Nanobody designs against N-(5'-phosphoribosyl)anthranilate isomerase

A methionine at the very start of the chain marks this site on N-(5'-phosphoribosyl)anthranilate isomerase, an enzyme of tryptophan biosynthesis. It offers a flexible nonpolar side chain and an accessible backbone, close to the target's C-terminal end. All structures and binding effects described here are computed predictions, not measurements.

Target sequence: MKIKVCGMKFPGNIRDLSKLPVCYMGMIFYDKSPRFADGLTFADVNILPSHIQRVGVFVNADIDFIMEKVNKYNLGLVQLHGSESAAFCKELDKTIPVIKAFNVSDISDFGQTKVYEDACSYFLFDTKTPQHGGSGLKFDWQILDAYTGKRNFFLSGGISAGDTESIKKIQHPKFYGIDLNSKFETEPGLKDITQLQQFIKALVL

Starting nanobody: QLQLVESGGGLVQAGGSMRLSCAASRNISTFLVGWHRQAPGKQRELVAKILMGLEAYADSVKGRFTISRDNTKNTVYLQMNSLKVEDTAVYYCAASEDLRSLGYWGQGTQVTVSS

Backbone model:
């Protein structure tokens, strides 16, 4: 299981994250996001050790914009979180590994993944849904049993410090890692490093 | 593709100290590494784990044992102080890139604590 932390936007916060046993750091390049990484320099990102891969997150961006950010920050992966076509994903995946994100609220949502299986390196399932109705991540994660595809996936969508036991119970053969964001913040884009460290320790150790 | 070789075991008097080493055949700086032990007639049990700067210990060894690593030597250590007869066991090093399991095991090293 791999750990991804997304929505990083502050240089000091990135420096502190670099000391944690995380595998992926996400930067959001979507100007409507409260976590838009608009002030980062290459130097701010280049302090990351080599075991932390840099993920650029985009929403329906054109190829020139994506490649500009890939080159500026030496990105290792791109995450496409919009309505990007399988053809677009496939072409980009020839250059840099692609994570295609899907919003998942019920078992029928996994049908849309089939056309992407030969177009992407990874999937991301964003399970933050209005149908939570107090059922929380446990109910949403049982839905994962309906996914029978070949691509490894990240689990995303409101993962919080209270989910350690539920995450440990996941046995899906394609479960690759978790994506942490808003539930580990003190404000949008500012991660609570102490909370992240405590969560990782409880989850792994 | 990863080999782990434990060393530093042997005979020690109760109250004494000993340091175990686990030498890895390649870089393990980002691996989850653990020391386990198996006493005669007992199940194998966790002693200590290390993941980068994070450490965890079994209750029976807290305050007496310290896990550490030297990434320049691809080596993980177990410093054992205030040894007790009940610490007598074969000690195994285990490591994995998978944070959910330990996939590679060493051959073990015998530690015998005499009264």
């Amino acid at each position: 299981m791999k750990i991804k932390v997304c929505g990083m936007k502050f240089p000091g916060n990135i420096r502190d994250l670099s000391k944690l046993p995380v595998c992926y750091m996400g930067m959001i390049f979507y100007d409507k996001s409260p976590r838009f990484a608009d002030g980062l320099t290459f130097a701010d990102v280049n302090i990351l050790p080599s075991h932390i891969q840099r993920v650029g997150v985009f929403v329906n961006a054109d190829i020139d914009f994506i490649m500009e950010k890939v080159n500026k920050y030496n990105l290792g992966l791109v995450q496409l979180h919009g309505s990007e076509s399988a053809a677009f994903c496939k072409e980009l995946d020839k250059t840099i590994p692609v994570i295609k994100a899907f919003n998942v609220s019920d078992i029928s949502d996994f049908g849309q993944t089939k056309v992407y299986e030969d177009a992407c390196s990874y999937f991301l399932f964003d399970t933050k849904t209005p149908q939570h109705g107090g059922s929380g991540l446990k109910f949403d994660w049982q839905i994962l049993d309906a996914y029978t595809g070949k691509r490894n996936f990240f689990l995303s969508g409101g993962i919080s410090a209270g989910d350690t036991e539920s995450i440990k119970k996941i046995q899906h053969p394609k479960f690759y890692g978790i994506d942490l964001n808003s539930k580990f913040e003190t404000e949008p884009g500012l991660k609570d490093i102490t909370q992240l460290q405590q969560f990782i320790k409880a989850l792994v150790l | 593709q990863l080999q782990l070789v434990e060393s530093g075991g042997g005979l020690v008097q109760a109250g004494g100290s000993m340091r175990l080493s686990c030498a890895a055949s390649r870089n393990i700086s980002t691996f989850l590494v653990g020391w386990h032990r198996q006493a005669p007639g007992k199940q194998r049990e966790l002693v200590a784990k290390i993941l980068m700067g994070l450490e965890a210990y079994a209750d029976s060894v807290k305050g007496r044992f310290t896990i550490s690593r030297d990434n320049t030597k691809n080596t993980v250590y177990l410093q054992m102080n205030s040894l007790k007869v009940e610490d007598t066991a074969v000690y195994y090093c285990a490591a994995s890139e998978d944070l959910r399991s330990l996939g590679y095991w060493g051959q073990g090293t015998q530690v015998t604590v005499s009264s």

Numbering runs sequentially along each chain and follows no antibody scheme. Initially, the binder's CDR3 loop meets target Met1, Ile170, Phe175 and Val204. CDR2 covers target Leu20, Pro21, Gln197, Lys201 and Leu205, while CDR1 touches target His51. Replacements are always in the binder, and each design is built on and compared with the reference, the best design so far.

1. The first design carries p.Leu51Val and p.Glu97Asp. Leu51 in CDR2 rests on target Pro21, and Glu97 in CDR3 grazes target Lys2. The design outperforms the start in silico and becomes the reference. Val51 touches both Pro21 and Leu205 of the target, Asp97 makes a backbone hydrogen bond to target Lys2, and binder Met52 gains contact with target Lys19. Shorter side chains may let both loops settle closer.

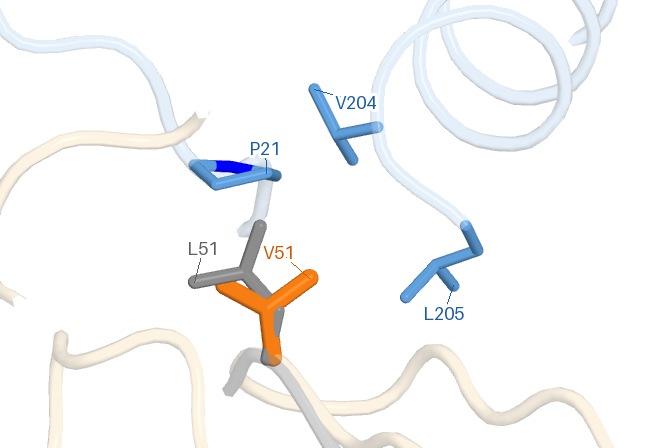
The p.Leu51Val replacement, with the old side chain gray, the new one orange, and target Pro21, Val204 and Leu205 blue. Each close-up shows one of several predicted models, with close polar atoms joined by dashes; a bond that most other predictions lack is treated as absent in the text.

2. Next come p.Leu32Pro, p.Asp97Gly and p.Leu99Gly. Leu32 in CDR1 brushes target Val204 and Leu205, and Asp97 bonds to target Lys2. Leu99 pairs backbone to backbone with target Met1 and lies against target Ile3 and Val204. The combination is predicted to be strongly deleterious. No reliable binding pose emerges, perhaps because the glycines loosen CDR3 and remove nonpolar packing while proline constrains CDR1.

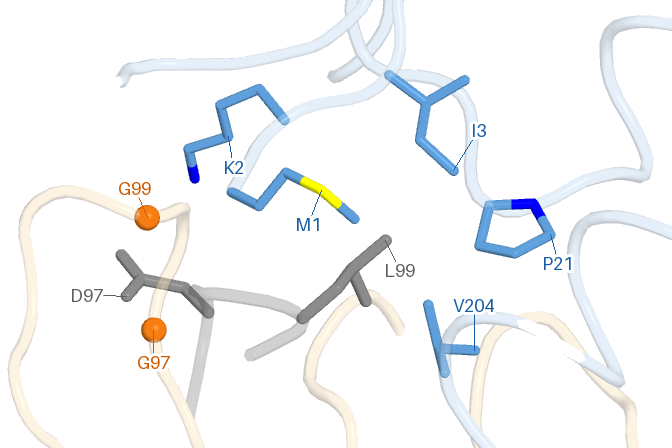
The p.Leu99Gly and p.Asp97Gly replacements, laid onto the reference pose near target Met1, Lys2, Ile3 and Val204.

3. CDR2 receives p.Lys49Leu, p.Leu54Gln and p.Ala56Tyr. Lys49 hydrogen-bonds to the backbone of target Val204 and, like Ala56, touches target Leu205. Leu54 contacts target Pro21, Gln197 and Lys201. The design underperforms badly in silico, and its placement is uncertain. A polar glutamine in a nonpolar contact, or a tyrosine in an alanine's space, could be responsible.

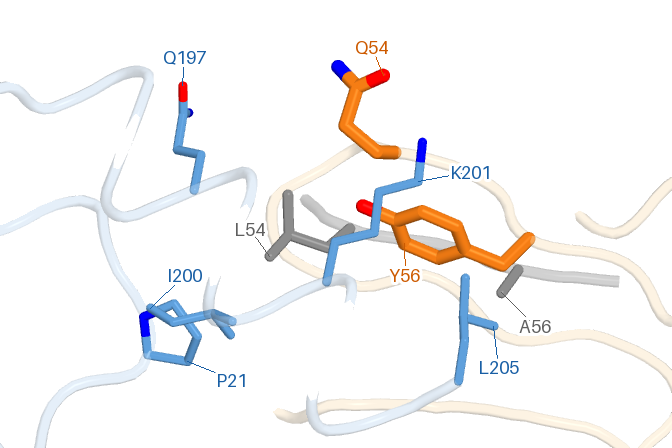
The p.Leu54Gln and p.Ala56Tyr replacements beside target Pro21, Gln197, Lys201 and Leu205.

4. This design combines p.Leu32Lys, p.Met52Tyr and p.Arg100Lys. Leu32 borders target Val204, and Met52 lies along target Lys19, Leu20 and Pro21. Arg100 leans on target Met1 and Phe175 and hydrogen-bonds to the backbone of target Ile170. The predicted effect is severely deleterious. There is no dependable pose to inspect, but added charge near a nonpolar patch, a rigid ring and the loss of arginine's flat guanidinium group are all plausible costs.

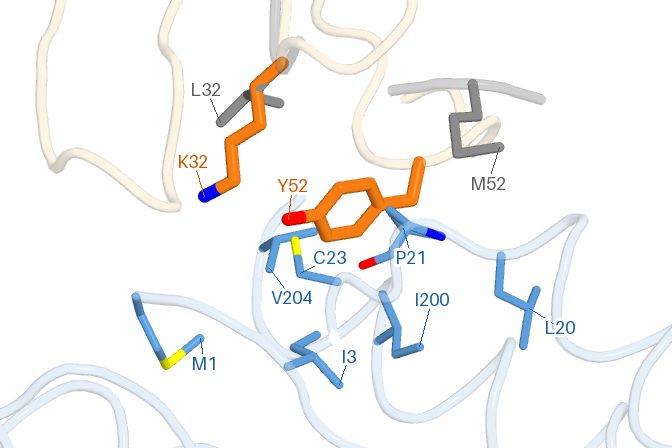
The p.Met52Tyr and p.Leu32Lys replacements, overlaid on the reference pose near target Leu20, Pro21 and Val204.

5. Here p.Leu32Lys joins p.Asp97Asn and p.Leu99His. Leu32 skims the target's C-terminus, Asp97 bonds to target Lys2, and Leu99 engages target Met1, Ile3 and Val204. The design underperforms by a wide margin in silico, with no convincing bound arrangement. Lysine and histidine probably suit the surface around target Val204 less well than two leucines.

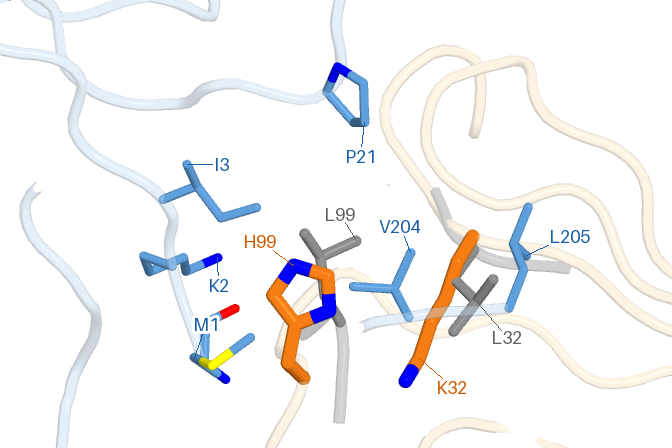
The p.Leu99His and p.Leu32Lys replacements, superimposed on the reference pose by target Met1, Ile3, Val204 and Leu205.

6. The replacements are p.Phe31Pro and p.Arg100Leu. Phe31 in CDR1 has no lasting target contact, whereas Arg100 reaches target Met1, Ile170 and Phe175. The pair is predicted to be highly deleterious, and the pose is unresolved. Leucine cannot make side-chain hydrogen bonds, and proline may distort CDR1.

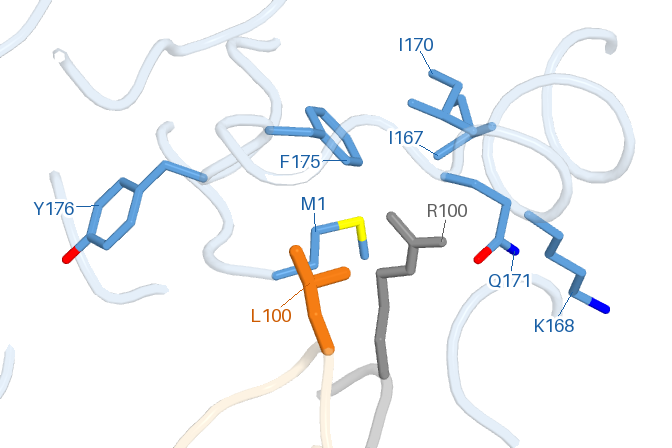
The p.Arg100Leu replacement, laid onto the reference pose among target Met1, Ile170 and Phe175.

7. The same p.Phe31Pro and p.Arg100Leu now come with p.Glu55Thr. Glu55 in CDR2 makes a backbone hydrogen bond to target Lys201. This design also greatly underperforms in silico and yields no trustworthy pose. Threonine does not rescue the shared pair, and its own effect cannot be separated.

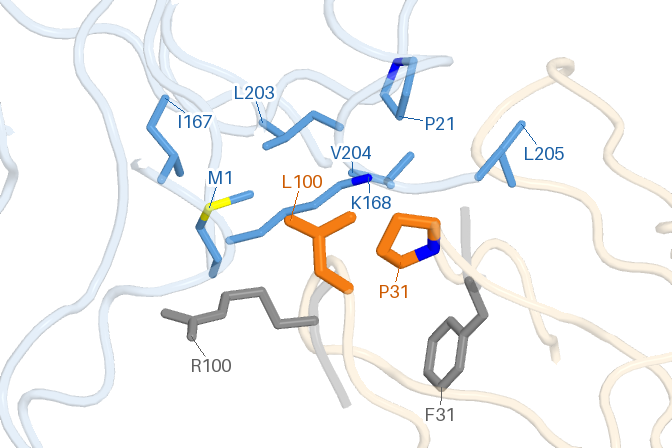
The p.Arg100Leu and p.Phe31Pro replacements, overlaid on the reference pose with target Met1, Pro21, Lys168 and Val204.

8. CDR3 takes p.Asp98Ile and p.Leu99Gly. Both original residues hydrogen-bond to the backbone of target Met1, and Leu99 also covers target Ile3 and Val204. The change is predicted to be deleterious. Ile98 now touches target Pro21, while Gly99 keeps the backbone bond but loses the packing. Binder Asp97 lets go of target Lys2, and Arg100 of target Met1 and Ile170, suggesting that the replaced side chains help position the whole loop.

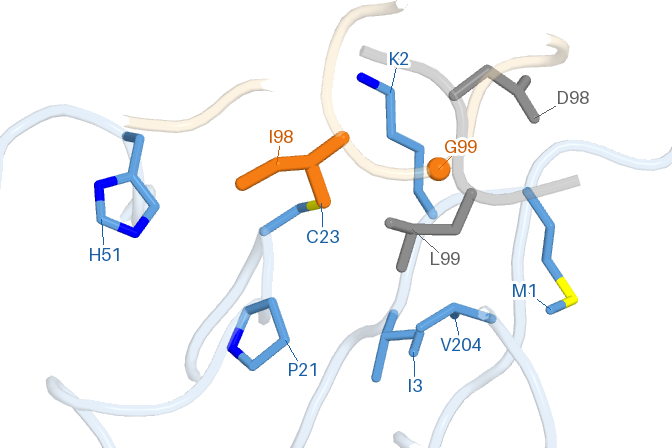
The p.Leu99Gly and p.Asp98Ile replacements near target Met1, Ile3, Pro21 and Val204.

9. This design pairs p.Lys49Val with p.Leu102Phe. Lys49 bonds to the backbone of target Val204 and touches target Leu205, while Leu102 in CDR3 makes no regular contact. It outperforms the reference in silico, and both replacements are carried forward. Val49 and binder Leu32 now pack against target Val204, and binder Leu54 reaches target Ile200. Target Leu205 loses binder Val51 but gains framework Leu46. Removing the long, charged lysine may let the nonpolar surfaces close together, although Phe102, still off the interface, could contribute indirectly.

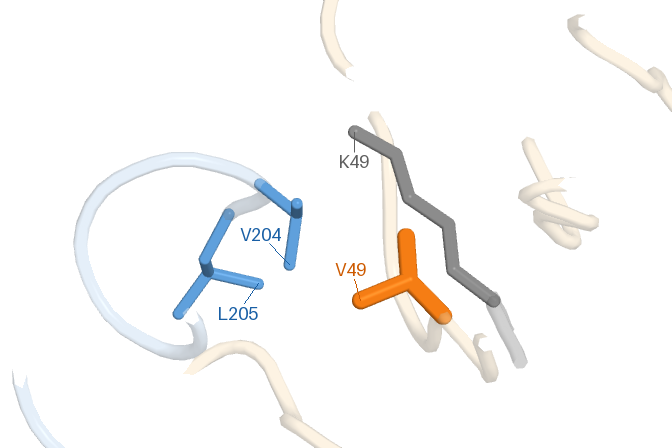
The p.Lys49Val replacement next to target Val204 and Leu205.

10. Adjacent residues change through p.Asp98Glu, p.Leu99Phe and p.Arg100Lys. In this reference, Asp98 only brushes target Met1 and Lys2. Leu99 engages target Met1, Ile3 and Val204, and Arg100 target Met1, Ile170 and Phe175. The set is predicted to be strongly deleterious. Glu98 stays marginal, and Phe99 spreads onto target Met1 and Pro21 but loses its backbone bond. Lys100 loses target Met1, while binder Met52 and Leu54 lose target Lys19 and Lys201, respectively. The larger ring may be shifting the binder.

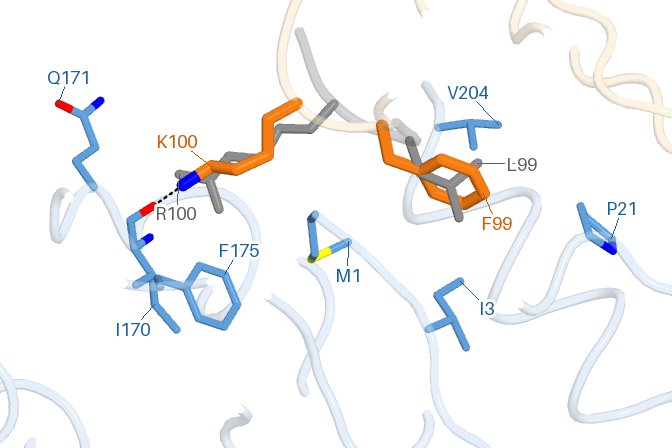
The p.Leu99Phe and p.Arg100Lys replacements among target Met1, Ile3, Ile170, Phe175 and Val204.

11. The next pair is p.Thr30Pro and p.Glu55Thr. Thr30 in CDR1 rests on target His51, and Glu55 now only grazes target Lys201. The design underperforms in silico. Thr55 remains peripheral, while Pro30 has no stable target contact, so the CDR1 change seems the likelier cause.

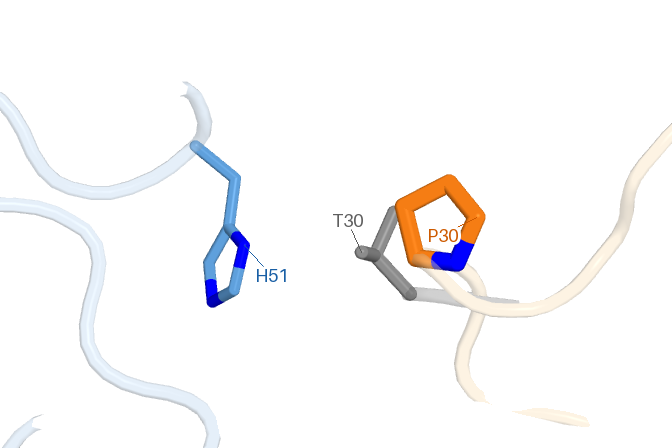
The p.Thr30Pro replacement with target His51.

12. With p.Glu55Gln and p.Asp98Tyr, two glancing contacts are altered: Glu55 with target Lys201, and Asp98 with target Met1 and Lys2. The result is predicted to be neutral, and the reference stays. Gln55 changes little, but Tyr98 lies against target Met1, Lys2 and Tyr176. Binder Arg100 leaves target Ile170 and Phe175, bonds to the backbone of target Leu203 and meets the like-charged target Lys168. That rearrangement may cancel the added packing.

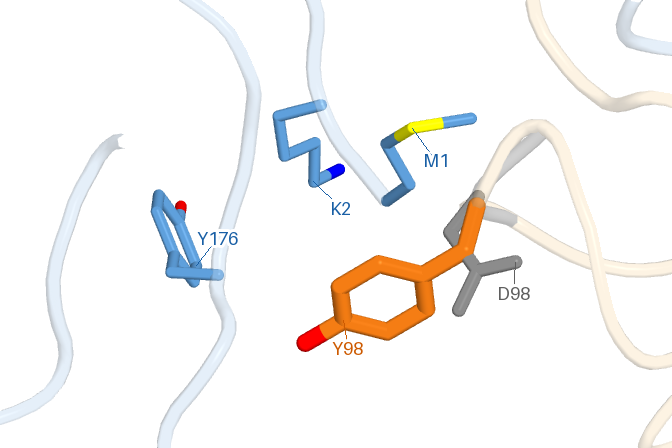
The p.Asp98Tyr replacement beside target Met1, Lys2 and Tyr176.

13. This design introduces p.Gly53Ser, p.Leu54Ile and p.Gly103Glu. Neither glycine contacts the target consistently, and Leu54 touches target Pro21, Gln197, Ile200 and Lys201. The combination is predicted to be beneficial and becomes the reference. Ser53 hydrogen-bonds to the backbone of target Lys19, Ile54 gives up only target Gln197, and binder Ala56 gains target Lys201. Glu103 finds no steady partner, so a better-seated CDR2 is the likely explanation.

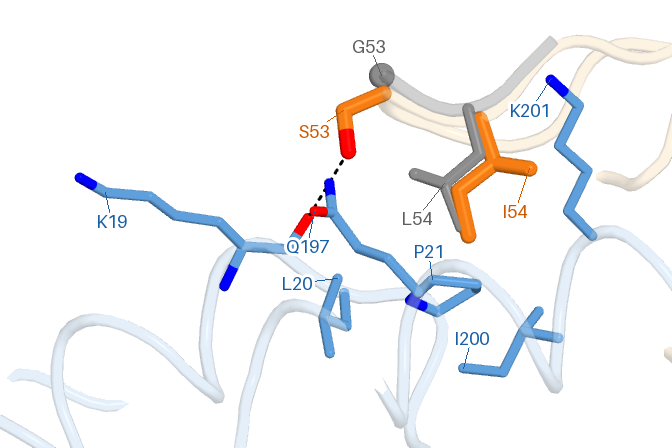
The p.Leu54Ile and p.Gly53Ser replacements near target Lys19, Pro21, Ile200 and Lys201.

14. Here p.Tyr57Lys accompanies p.Leu99Phe. Tyr57 in CDR2 lightly touches target Leu205, and Leu99 bonds to target Met1 while covering target Ile3 and Val204. In silico, the design underperforms. Lys57 remains marginal, and Phe99 keeps leucine's contacts while adding target Pro21 and Ile200. The contacts do not explain the decline, though crowding by the ring or loss of the tyrosine might.

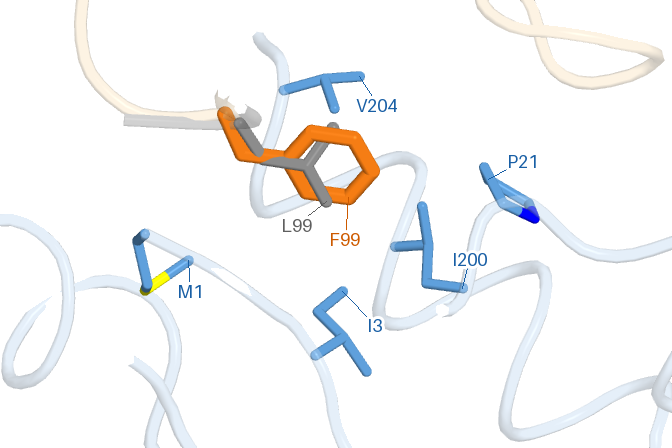
The p.Leu99Phe replacement among target Met1, Ile3, Pro21, Ile200 and Val204.

15. The reversion p.Val49Lys comes with p.Thr30Phe and p.Arg100Leu. Val49 touches target Val204, Thr30 target His51, and Arg100 target Met1, Ile170 and Phe175. A large deleterious effect is predicted. Phe30 keeps its partner, but Leu100 retains only target Met1. Lys49 regains its bond to target Val204, which binder Val51 now also touches. However, binder Leu32, Leu46 and Ala56 lose target Val204, Leu205 and Lys201, respectively. This partly reverses design 9, consistent with lysine obstructing its neighbors' packing.

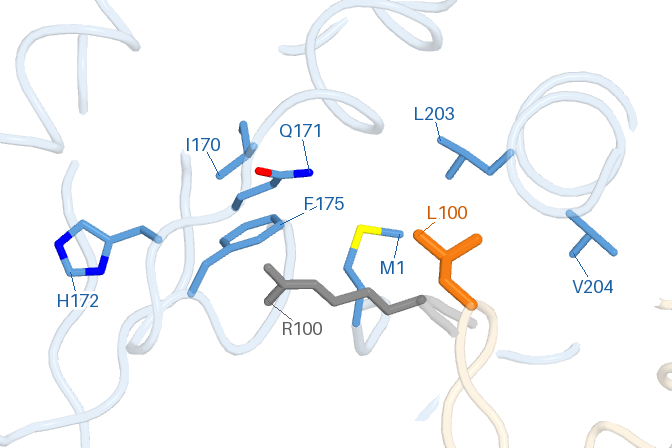
The p.Arg100Leu replacement with target Met1, Ile170, Phe175 and Leu203.

16. This design joins p.Thr30Pro to p.Ala56Val. Thr30 meets target His51, and Ala56 sits against target Lys201 and Leu205. It underperforms heavily in silico. Pro30 keeps its contact this time, so any cost of proline may lie in loop shape. Val56 adds target Val204, but binder Leu46 loses target Leu205, suggesting that the branched side chain disturbs a close fit.

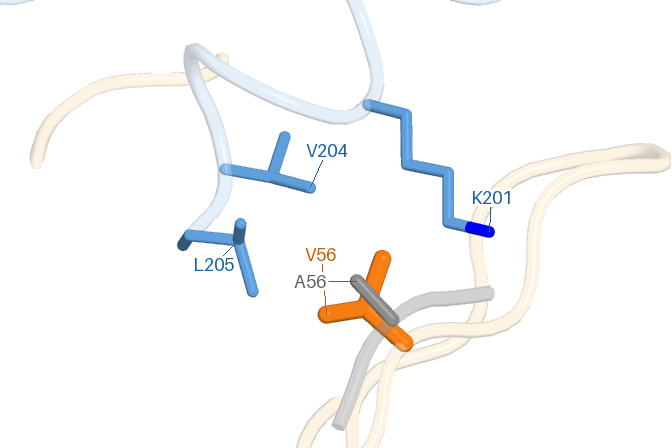
The p.Ala56Val replacement beside target Lys201, Val204 and Leu205.

17. Now p.Ala56Val is paired with p.Arg100Leu. Ala56 contacts target Lys201 and Leu205, and Arg100 target Met1, Ile170 and Phe175. The pair is predicted to be deleterious. Val56 keeps alanine's partners, while Leu100 lies against target Met1, Lys168 and Leu203 without a hydrogen bond. Either valine's bulk or the lost arginine contacts could account for the result.

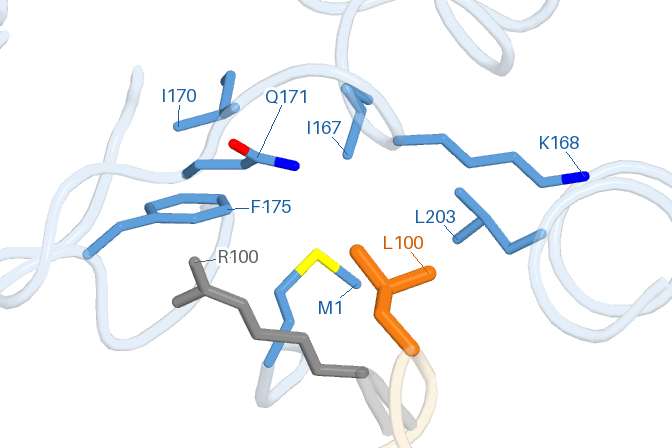
The p.Arg100Leu replacement near target Met1, Lys168, Ile170 and Leu203.

18. The replacements are p.Ser53Glu, p.Asp97Asn and p.Arg100Leu. The original residues hydrogen-bond to target Lys19, Lys2 and Ile170, respectively. The predicted effect is neutral, leaving the reference in place. Glu53 loses steady contact, Asn97 keeps the backbone bond, and Leu100 again meets target Met1, Lys168 and Leu203. Binder Asp98 gains a salt bridge with target Lys2, which may offset the lost hydrogen bonds.

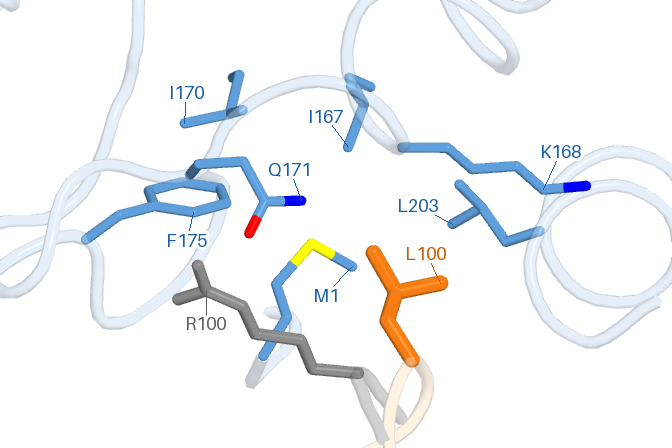
The p.Arg100Leu replacement among target Met1, Lys168, Phe175 and Leu203.

Design 13 is the best overall and far outperforms the start in silico. It carries p.Lys49Val, p.Leu51Val, p.Gly53Ser, p.Leu54Ile, p.Glu97Asp, p.Leu102Phe and p.Gly103Glu, and its interface is predicted with confidence.

Final nanobody: QLQLVESGGGLVQAGGSMRLSCAASRNISTFLVGWHRQAPGKQRELVAVIVMSIEAYADSVKGRFTISRDNTKNTVYLQMNSLKVEDTAVYYCAASDDLRSFEYWGQGTQVTVSS

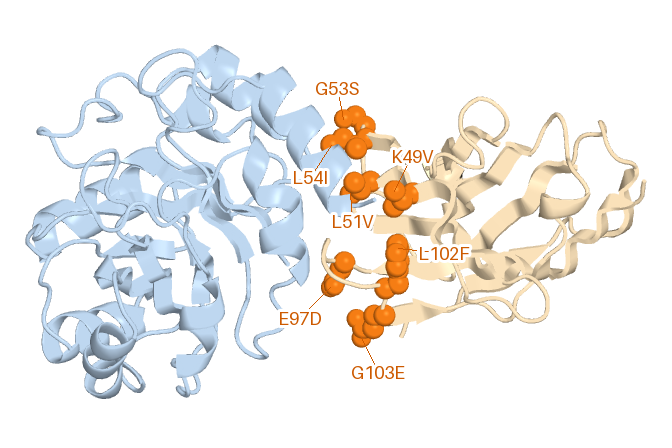
The whole final complex, with the target pale blue, the binder pale orange, and side chains that differ from the start as orange spheres.

The predictions favor a binder that pairs with the target's N-terminal backbone and covers the neighboring nonpolar surface. Because replacements always come in groups, preferences at single positions are inferences. In CDR3, the favored arrangement has a short polar residue at 97 bonding to target Lys2, and leucine at 99 bonding to target Met1 while covering target Ile3 and Val204. Arginine at 100 links target Met1, Ile170 and Phe175, although leucine is tolerated there in one combination.

In CDR2, the predictions favor compact nonpolar residues: Val49 against target Val204, Val51 and Ile54 around target Pro21, and a small Ala56 beside target Lys201 and Leu205. Flexible Met52 follows the target's surface from Lys19 to Pro21, and Ser53 adds a hydrogen bond there. Binder Thr30, Leu32 and Leu46 complete the interface at target His51, Val204 and Leu205.

The predictions disfavor designs with proline in CDR1, lysine at binder position 32 or 49, larger residues at 56, or glycine, histidine or phenylalanine at 99. Bulkier side chains can touch more of this target without improving predicted binding.